Student: The target is a BrnT family toxin from Pseudomonadota, with this sequence: MIFGWDPEKARSNLVKHGIAFDVAIKVFDDPKALSVPDRIVDGEERWRTVGRIGFTTVLFVGHTWFDADGEIYVRVITARKATRHEQLGYETGDERYLR

The starting design is a 94-residue minibinder: MSRLTKLAVILSKYVKEMVKHGIIASFEGLIVKKKGKKKFIVTLYLSEDPSDKIVVKMDEELLEEYVEEAKKEKDKKKLAIKVFELLLEAKKKQ

Predicted complex (target, then binder):
């Protein structure tokens, strides 16, 4: 899996949400992470993922997903702490909470 | 914010000056992380043809060197030309 992001988006996300994209991508190491498709924009699949980092913190990550030649490319677009509603989705495995 | 991210934000502002002065049509900048290593990849689009492009990959050391060299130029047009020359030089070594 290869991760990428826009540097200015990373800077503004850190200012706005307090979450570095280097930290946010750890949600993809969570075997319990819950992912749902969001929409297709300019031929790119956009996804919403909620996952845990460390012991207690659940994050929401908006990202792309592209599978090519046995490699997965993820571009991070936004990252923040999950809302209470999204945390319930994570805990229950119910993707309807990510809408 | 990581040092590579700070440097990449600065270089992106300099590359934007190339667009403003008509040196390139557009660009994309992307921090890429693979196997724990990060690089900044800038794609310069020379025209409206998406195949008419130059892809330059920079580690933190090269990114720092180019940011430090470019910031010596106070004139924005001369800065844009200098950054373009530096990126072309980097491409030749790749």
């Amino acid at each position: 899996m290869i991760f990428g992001w826009d540097p200015e988006k990373a800077r503004s996300n850190l200012v706005k949400h307090g979450i570095a994209f280097d930290v946010a991508i750890k949600v993809f190491d969570d075997p319990k992470a819950l992912s749902v498709p969001d929409r297709i924009v300019d031929g790119e699949e956009r996804w919403r993922t909620v996952g845990r980092i460390g012991f207690t913190t659940v994050l929401f990550v908006g990202h792309t997903w592209f599978d090519a030649d046995g490699e997965i490319y993820v571009r991070v677009i936004t990252a923040r702490k999950a809302t209470r509603h999204e945390q319930l989705g994570y805990e229950t495995g119910d993707e309807r909470y990510l809408r | 914010m990581s040092r590579l991210t700070k440097l990449a934000v600065i270089l992106s502002k300099y590359v934007k000056e190339m667009v403003k002065h008509g040196i390139i049509a557009s660009f994309e900048g992307l921090i890429v992380k693979k196997k724990g290593k990060k690089k900044f990849i800038v794609t310069l689009y020379l025209s409206e043809d998406p195949s008419d492009k130059i892809v330059v990959k920079m580690d933190e050391e090269l990114l720092e060197e180019y940011v430090e060299e470019a910031k010596k130029e106070k004139d924005k047009k001369k800065l844009a030309i200098k950054v373009f020359e530096l990126l072309l030089e980097a491409k030749k070594k790749q």

How does it sit on the target?

Tutor: All structures and binding effects here are computed, and would need confirming by experiment. The binder's first strand runs alongside a target strand, with backbone hydrogen bonds from I31 to target W5 and from K33 to target F3. Binder A8, V9, I31 and F40 gather around target P7, while binder K33 and K38 form salt bridges with target D22.

Student: The first trial makes S12->M, I31->W and K33->W in the binder. What happens?

Tutor: S12, in the first helix, grazes target P7. Besides pairing the strands, I31 rests on target W5 and P7, and K33 meets target W5, I25 and D22. The variant ranks far worse and has no reliable predicted pose. Two tryptophans may crowd the paired strands, though no substitution is tested alone. The template, meaning the best design so far, remains the starting one.

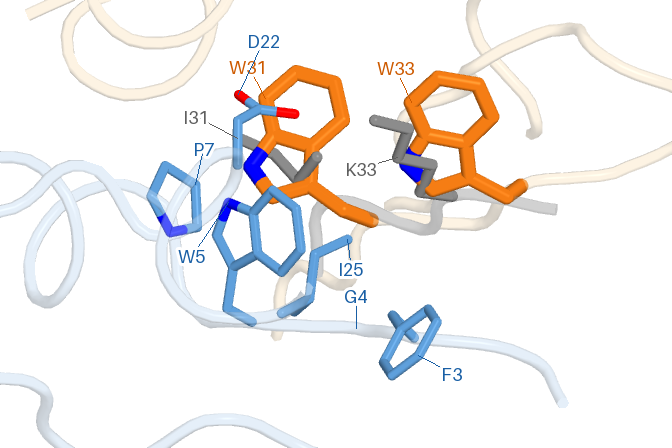
K33->W and I31->W overlaid on the earlier pose near target F3, W5, P7, D22 and I25, with old side chains gray, new ones orange and target residues blue. Dashes in these pictures mark polar contacts in a single prediction; a bond that most other predictions lack is treated as absent in the text.

Student: What about L30->F with K33->M?

Tutor: L30, on the first strand, lies against target G4, W5 and R75, and K33 bridges to target D22. The modelled interaction gets weaker. F30 keeps the same partners. M33 keeps the backbone bond and target I25 but loses W5 and D22. Either those losses or the bulkier ring could be responsible.

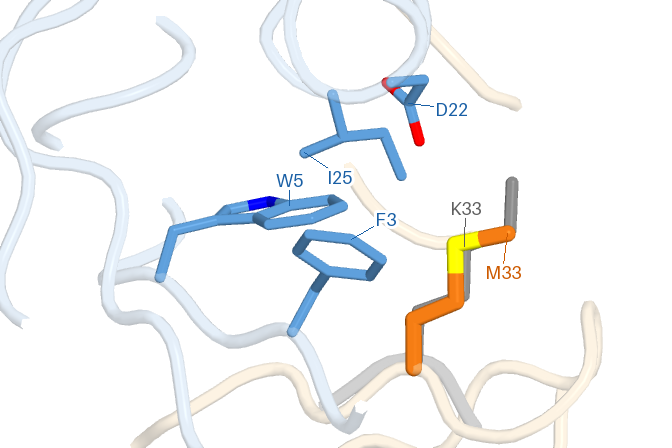
K33->M beside target F3, W5, D22 and I25.

Student: And A8->E, L30->E and K34->V together?

Tutor: Helix residue A8 touches target P7, L30 covers target G4, W5 and R75, and K34, further along the strand, meets target I2. This ranks far lower, with no dependable placement. Burying carboxylates against largely nonpolar surface is a plausible cost, but the valine may contribute.

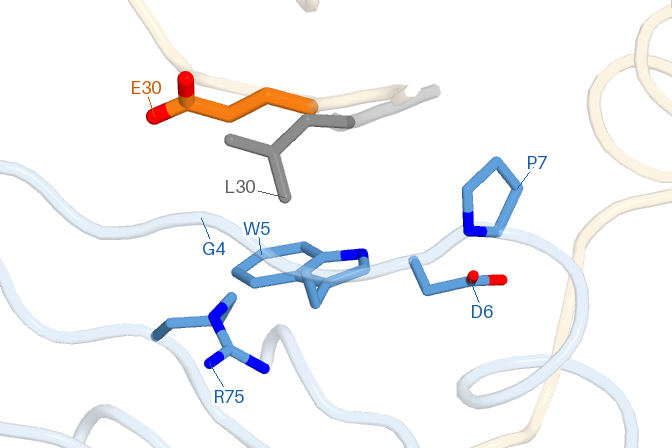
L30->E superimposed on the earlier pose, with target G4, W5, P7 and R75.

Student: How do M1->R and A8->S fare?

Tutor: M1, at the binder's tip, leans on target R11 and L14, and A8 on target P7. The pair ranks worse. R1 finds no lasting contact, while S8 still meets P7. Binder V9 gains target E8, and L30 loses target R75. Perhaps target R11 repels the arginine where methionine could lie against it.

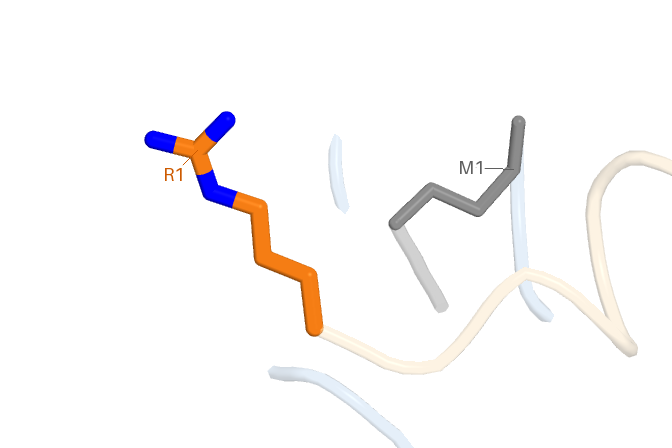
M1->R with the old binder laid onto the new pose and no target residue near enough to draw.

Student: What does V9->E do alone?

Tutor: V9 sits in the first helix against target P7 and R11. The modelled interaction gets much weaker. E9 keeps both, adds target E8 and forms a salt bridge with R11, while binder M1 reaches target A10 and S2 hydrogen-bonds to target D22. However, K33 loses target W5 and D22, and L30 loses target R75. The new contacts seem to come at the strand's expense.

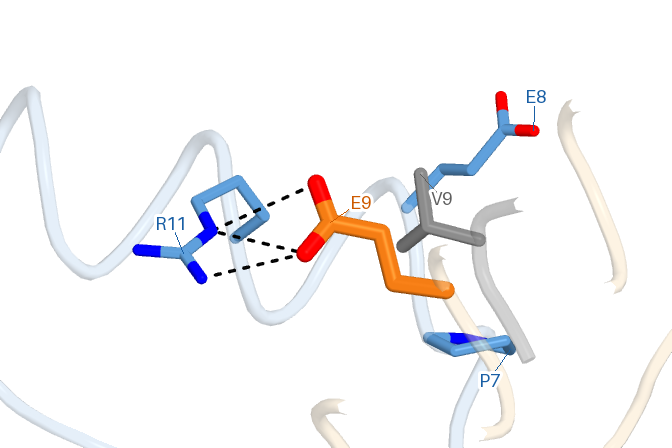
V9->E with target P7, E8 and R11.

Student: And K38->M?

Tutor: K38, on the second strand, lies against target D22 and pairs with its charge. This trial ranks better and becomes the template. M38 settles on target W5, and binder M1 gains target A10. Both salt bridges to D22 disappear, as do K33's contact with W5 and L30's with target R75. Covering the tryptophan with a nonpolar chain is probably worth more than those charge pairs.

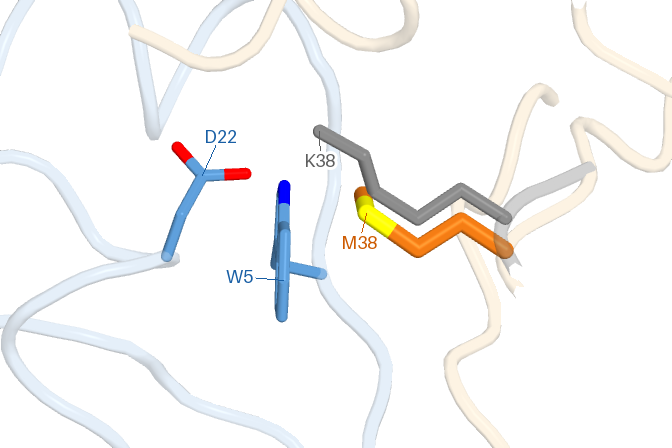
K38->M next to target W5 and D22.

Student: What comes of T5->S and V32->I?

Tutor: Both positions make only glancing contact, helix residue T5 with target W5, P7, A10 and D22, and strand residue V32 with target I2, F3 and G4. The design ranks lower. S5 brushes only W5, I32 has the same neighbours as valine, and binder M1 loses target A10. Losing threonine's methyl may loosen the helix's fit, though the isoleucine cannot be excluded.

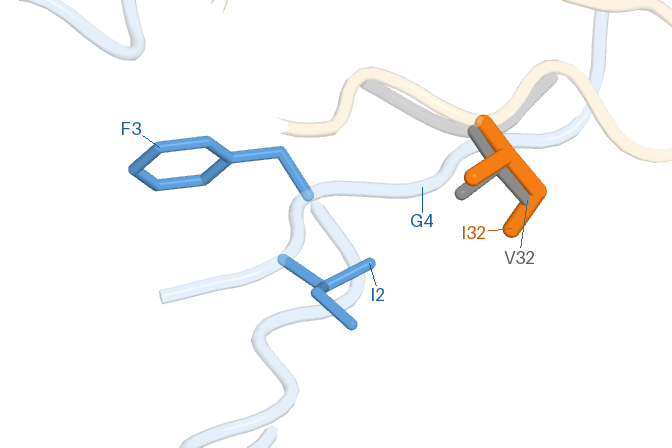
V32->I alongside target I2, F3 and G4.

Student: How about I31->F?

Tutor: I31 bonds to the backbone of target W5, with its side chain against W5 and P7. The variant ranks far worse, and its position on the target becomes uncertain. Since phenylalanine is also hydrophobic, size or shape is the likely problem.

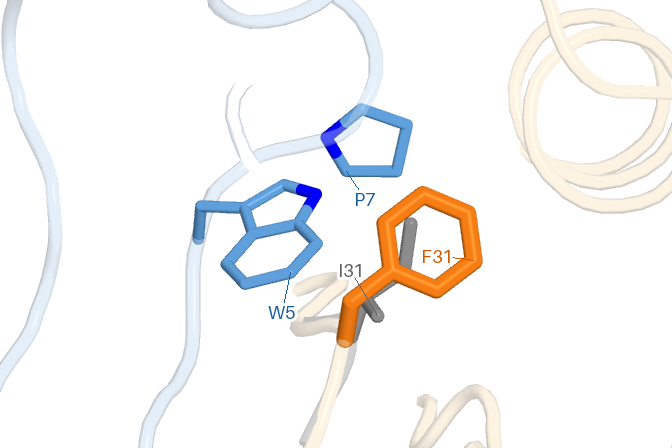
I31->F with target W5 and P7.

Student: What if V9->K comes with F40->Y?

Tutor: V9 touches target P7 and R11, and F40 reaches P7 from the second strand. The modelled interaction gets far weaker, leaving no trustworthy pose. Lysine could repel R11, but glutamate also does poorly here, suggesting a need for a compact nonpolar residue. The tyrosine's share is unknown.

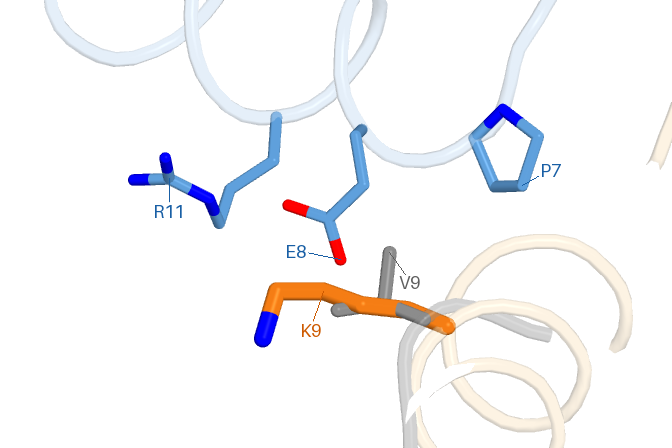
V9->K near target P7, E8 and R11.

Student: And G29->Y, I31->Y and K33->F, all on the first strand?

Tutor: G29 skims target D6 and P7. I31 and K33 make the backbone bonds, with I31 against target W5 and P7 and K33 now against target I25. The result ranks much lower, and no convincing complex emerges. Three rings probably overfill the space, consistent with the other aromatics tried at binder position 31.

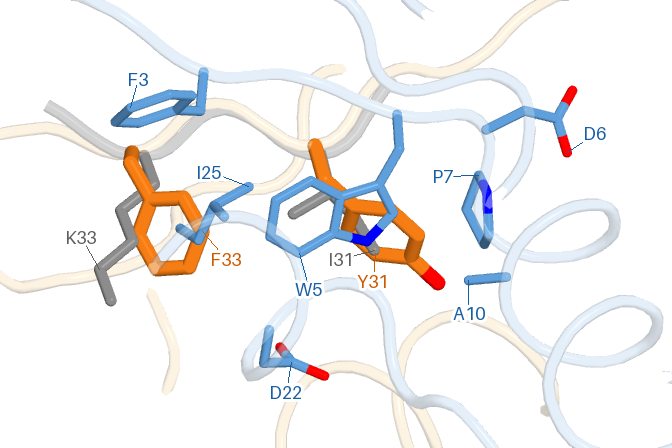
I31->Y and K33->F placed on the earlier pose, with target F3, W5, P7, D22 and I25.

Student: What about T5->Q with G29->P?

Tutor: T5 only brushes target W5, P7, A10 and D22, as G29 does target D6 and P7. The modelled interaction gets stronger, and both substitutions enter the template. Q5 hydrogen-bonds to W5 and to the backbone of P7, and P29 nestles against P7, although binder M1 loses target A10. Glutamine's reach and proline's rigid ring may each help.

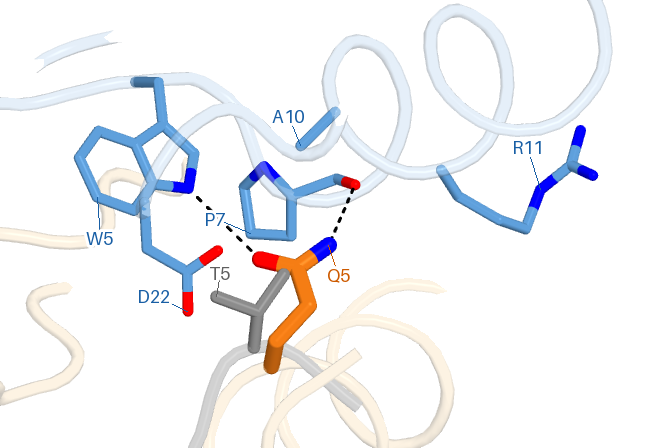
T5->Q among target W5, P7, A10, R11 and D22.

Student: What follows from P29->G and V32->A?

Tutor: P29 rests on target P7, and V32 lightly meets target I2, F3 and G4. This ranks far below the template. G29 merely grazes target W5, D6 and P7, and A32 no longer reaches I2. Lost packing and a floppier strand are both likely costs.

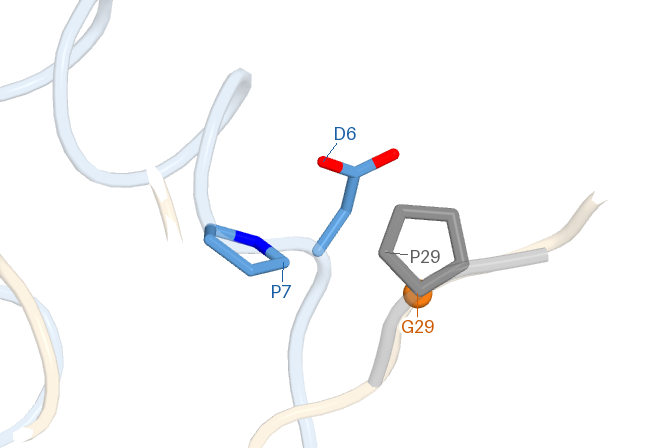
P29->G beside target D6 and P7.

Student: And L30->S with K34->M?

Tutor: L30 covers target G4 and W5, while K34 lies along target I2. The modelled interaction gets much weaker. S30 makes only faint contact with target G4, W5 and P7, whereas M34 keeps I2. That points toward lost leucine packing, without clearing the methionine.

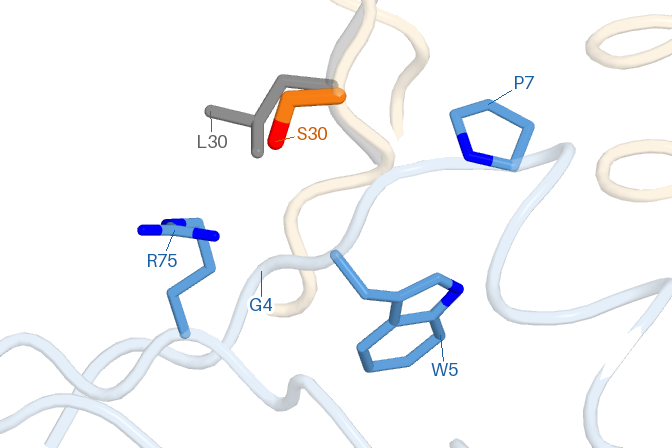
L30->S with target G4, W5, P7 and R75.

Student: How do S12->T and I31->V compare?

Tutor: S12 hardly reaches target P7, and I31 sits on target W5 and P7. The pair ranks higher and is carried forward. V31 preserves those contacts and the backbone bond, and T12 meets target E8, which gains a salt bridge from binder K16. Binder M38 adds target D22, and Q5 packs against W5 but gives up its bond to P7. The smaller valine may let the helix settle differently, though threonine could equally matter.

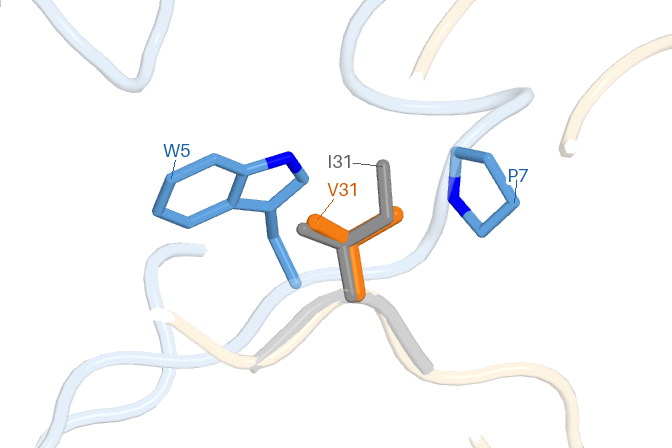
I31->V against target W5 and P7.

Student: What does I10->E do?

Tutor: I10 is in the first helix and has no persistent target contact. The design ranks about the same, so the template keeps isoleucine. E10 also stays clear of the target, which probably explains the indifference.

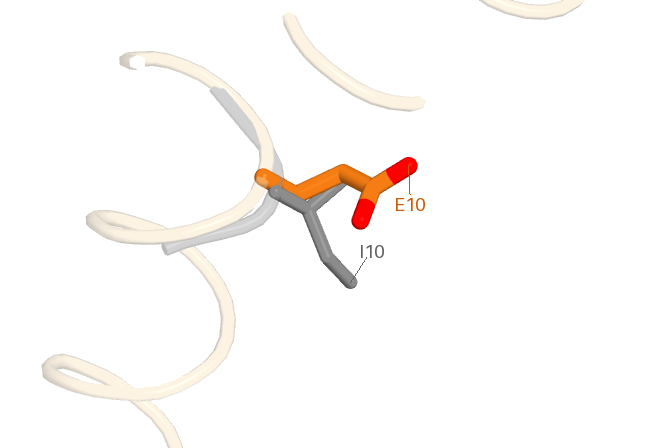
I10->E, with no target residue close enough to show.

Student: And V32->Y with K34->M?

Tutor: V32 skims target I2, F3 and G4, and K34 rests on I2. This trial ranks far worse. The new residues keep the same partners, so the contacts do not explain it. K34->M appears in two large drops, but never alone.

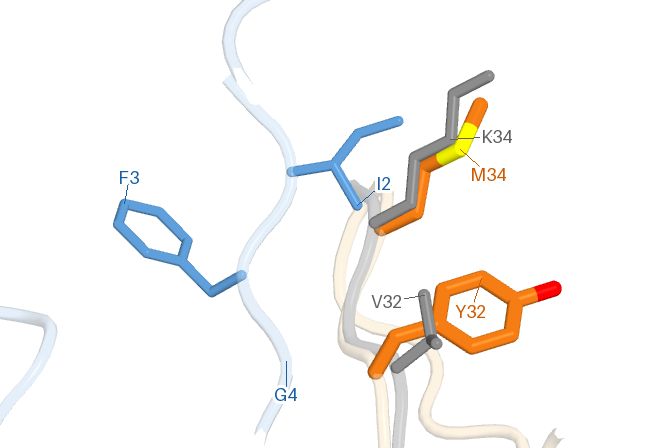
V32->Y and K34->M alongside target I2, F3 and G4.

Student: What about L11->M, M18->Q and K33->M?

Tutor: Helix residues L11 and M18 make no lasting target contact. In this template, K33 bonds to the backbone of target F3 and touches target W5. The modelled interaction gets stronger, and all three are kept. M33 retains both contacts and adds target I25, binder Q5 gains a hydrogen bond to target D22, and M11 and Q18 stay off the interface. Earlier, K33->M ranks lower when paired with L30->F and replacing a salt bridge. Here there is no bridge to lose, which may explain the difference, but neither trial isolates it.

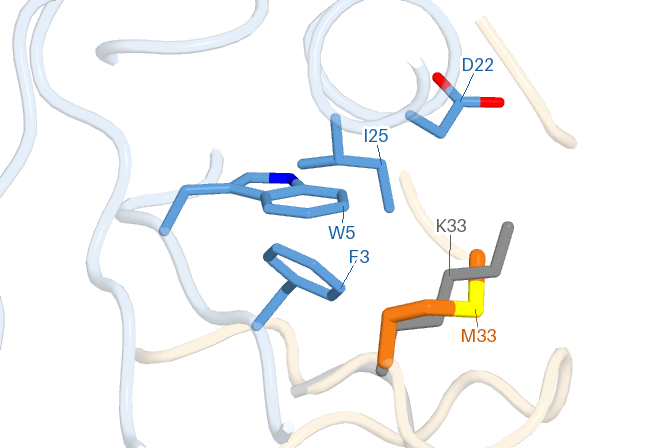
K33->M among target F3, W5, D22 and I25.

Student: Which design is best overall?

Tutor: That last one, carrying T5->Q, L11->M, S12->T, M18->Q, G29->P, I31->V, K33->M and K38->M. It ranks far better than the start, and its interface is predicted with confidence.

Its sequence is: MSRLQKLAVIMTKYVKEQVKHGIIASFEPLVVMKKGKMKFIVTLYLSEDPSDKIVVKMDEELLEEYVEEAKKEKDKKKLAIKVFELLLEAKKKQ

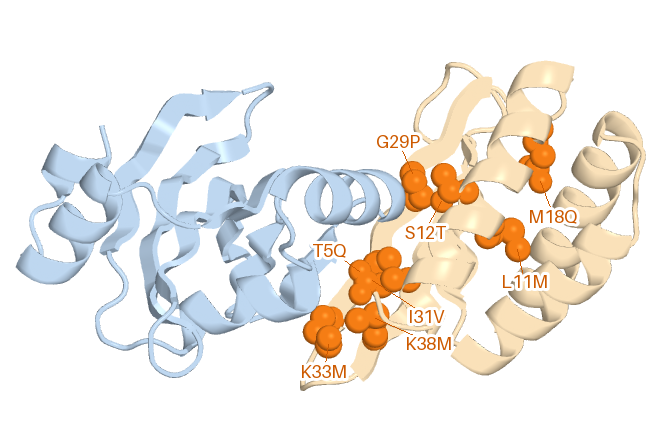
The whole final complex, with the target pale blue, the binder pale orange and side chains that differ from the start as orange spheres.

Student: So what does this target want from a binder?

Tutor: The predictions favor a strand paired with target F3 and W5 through binder positions 33 and 31, surrounded by well-fitted nonpolar side chains. On the binder, that means compact A8, V9, P29 and V31 joining F40 around target P7, leucine at 30 over target G4 and W5, and flexible methionines at 33 and 38 near target W5, I25 and D22. At the edges, the favored design keeps M1 on target R11 and L14 and K34 on target I2. Its polar contacts come from Q5, reaching target W5 and D22, and from K16, pairing with target E8 beside binder T12.

The predictions disfavor aromatics at binder position 31 and charge at 9, even when it brings a salt bridge. Less certainly, because those substitutions come in groups, they also disfavor polar residues at 30 and replacing V32 or K34.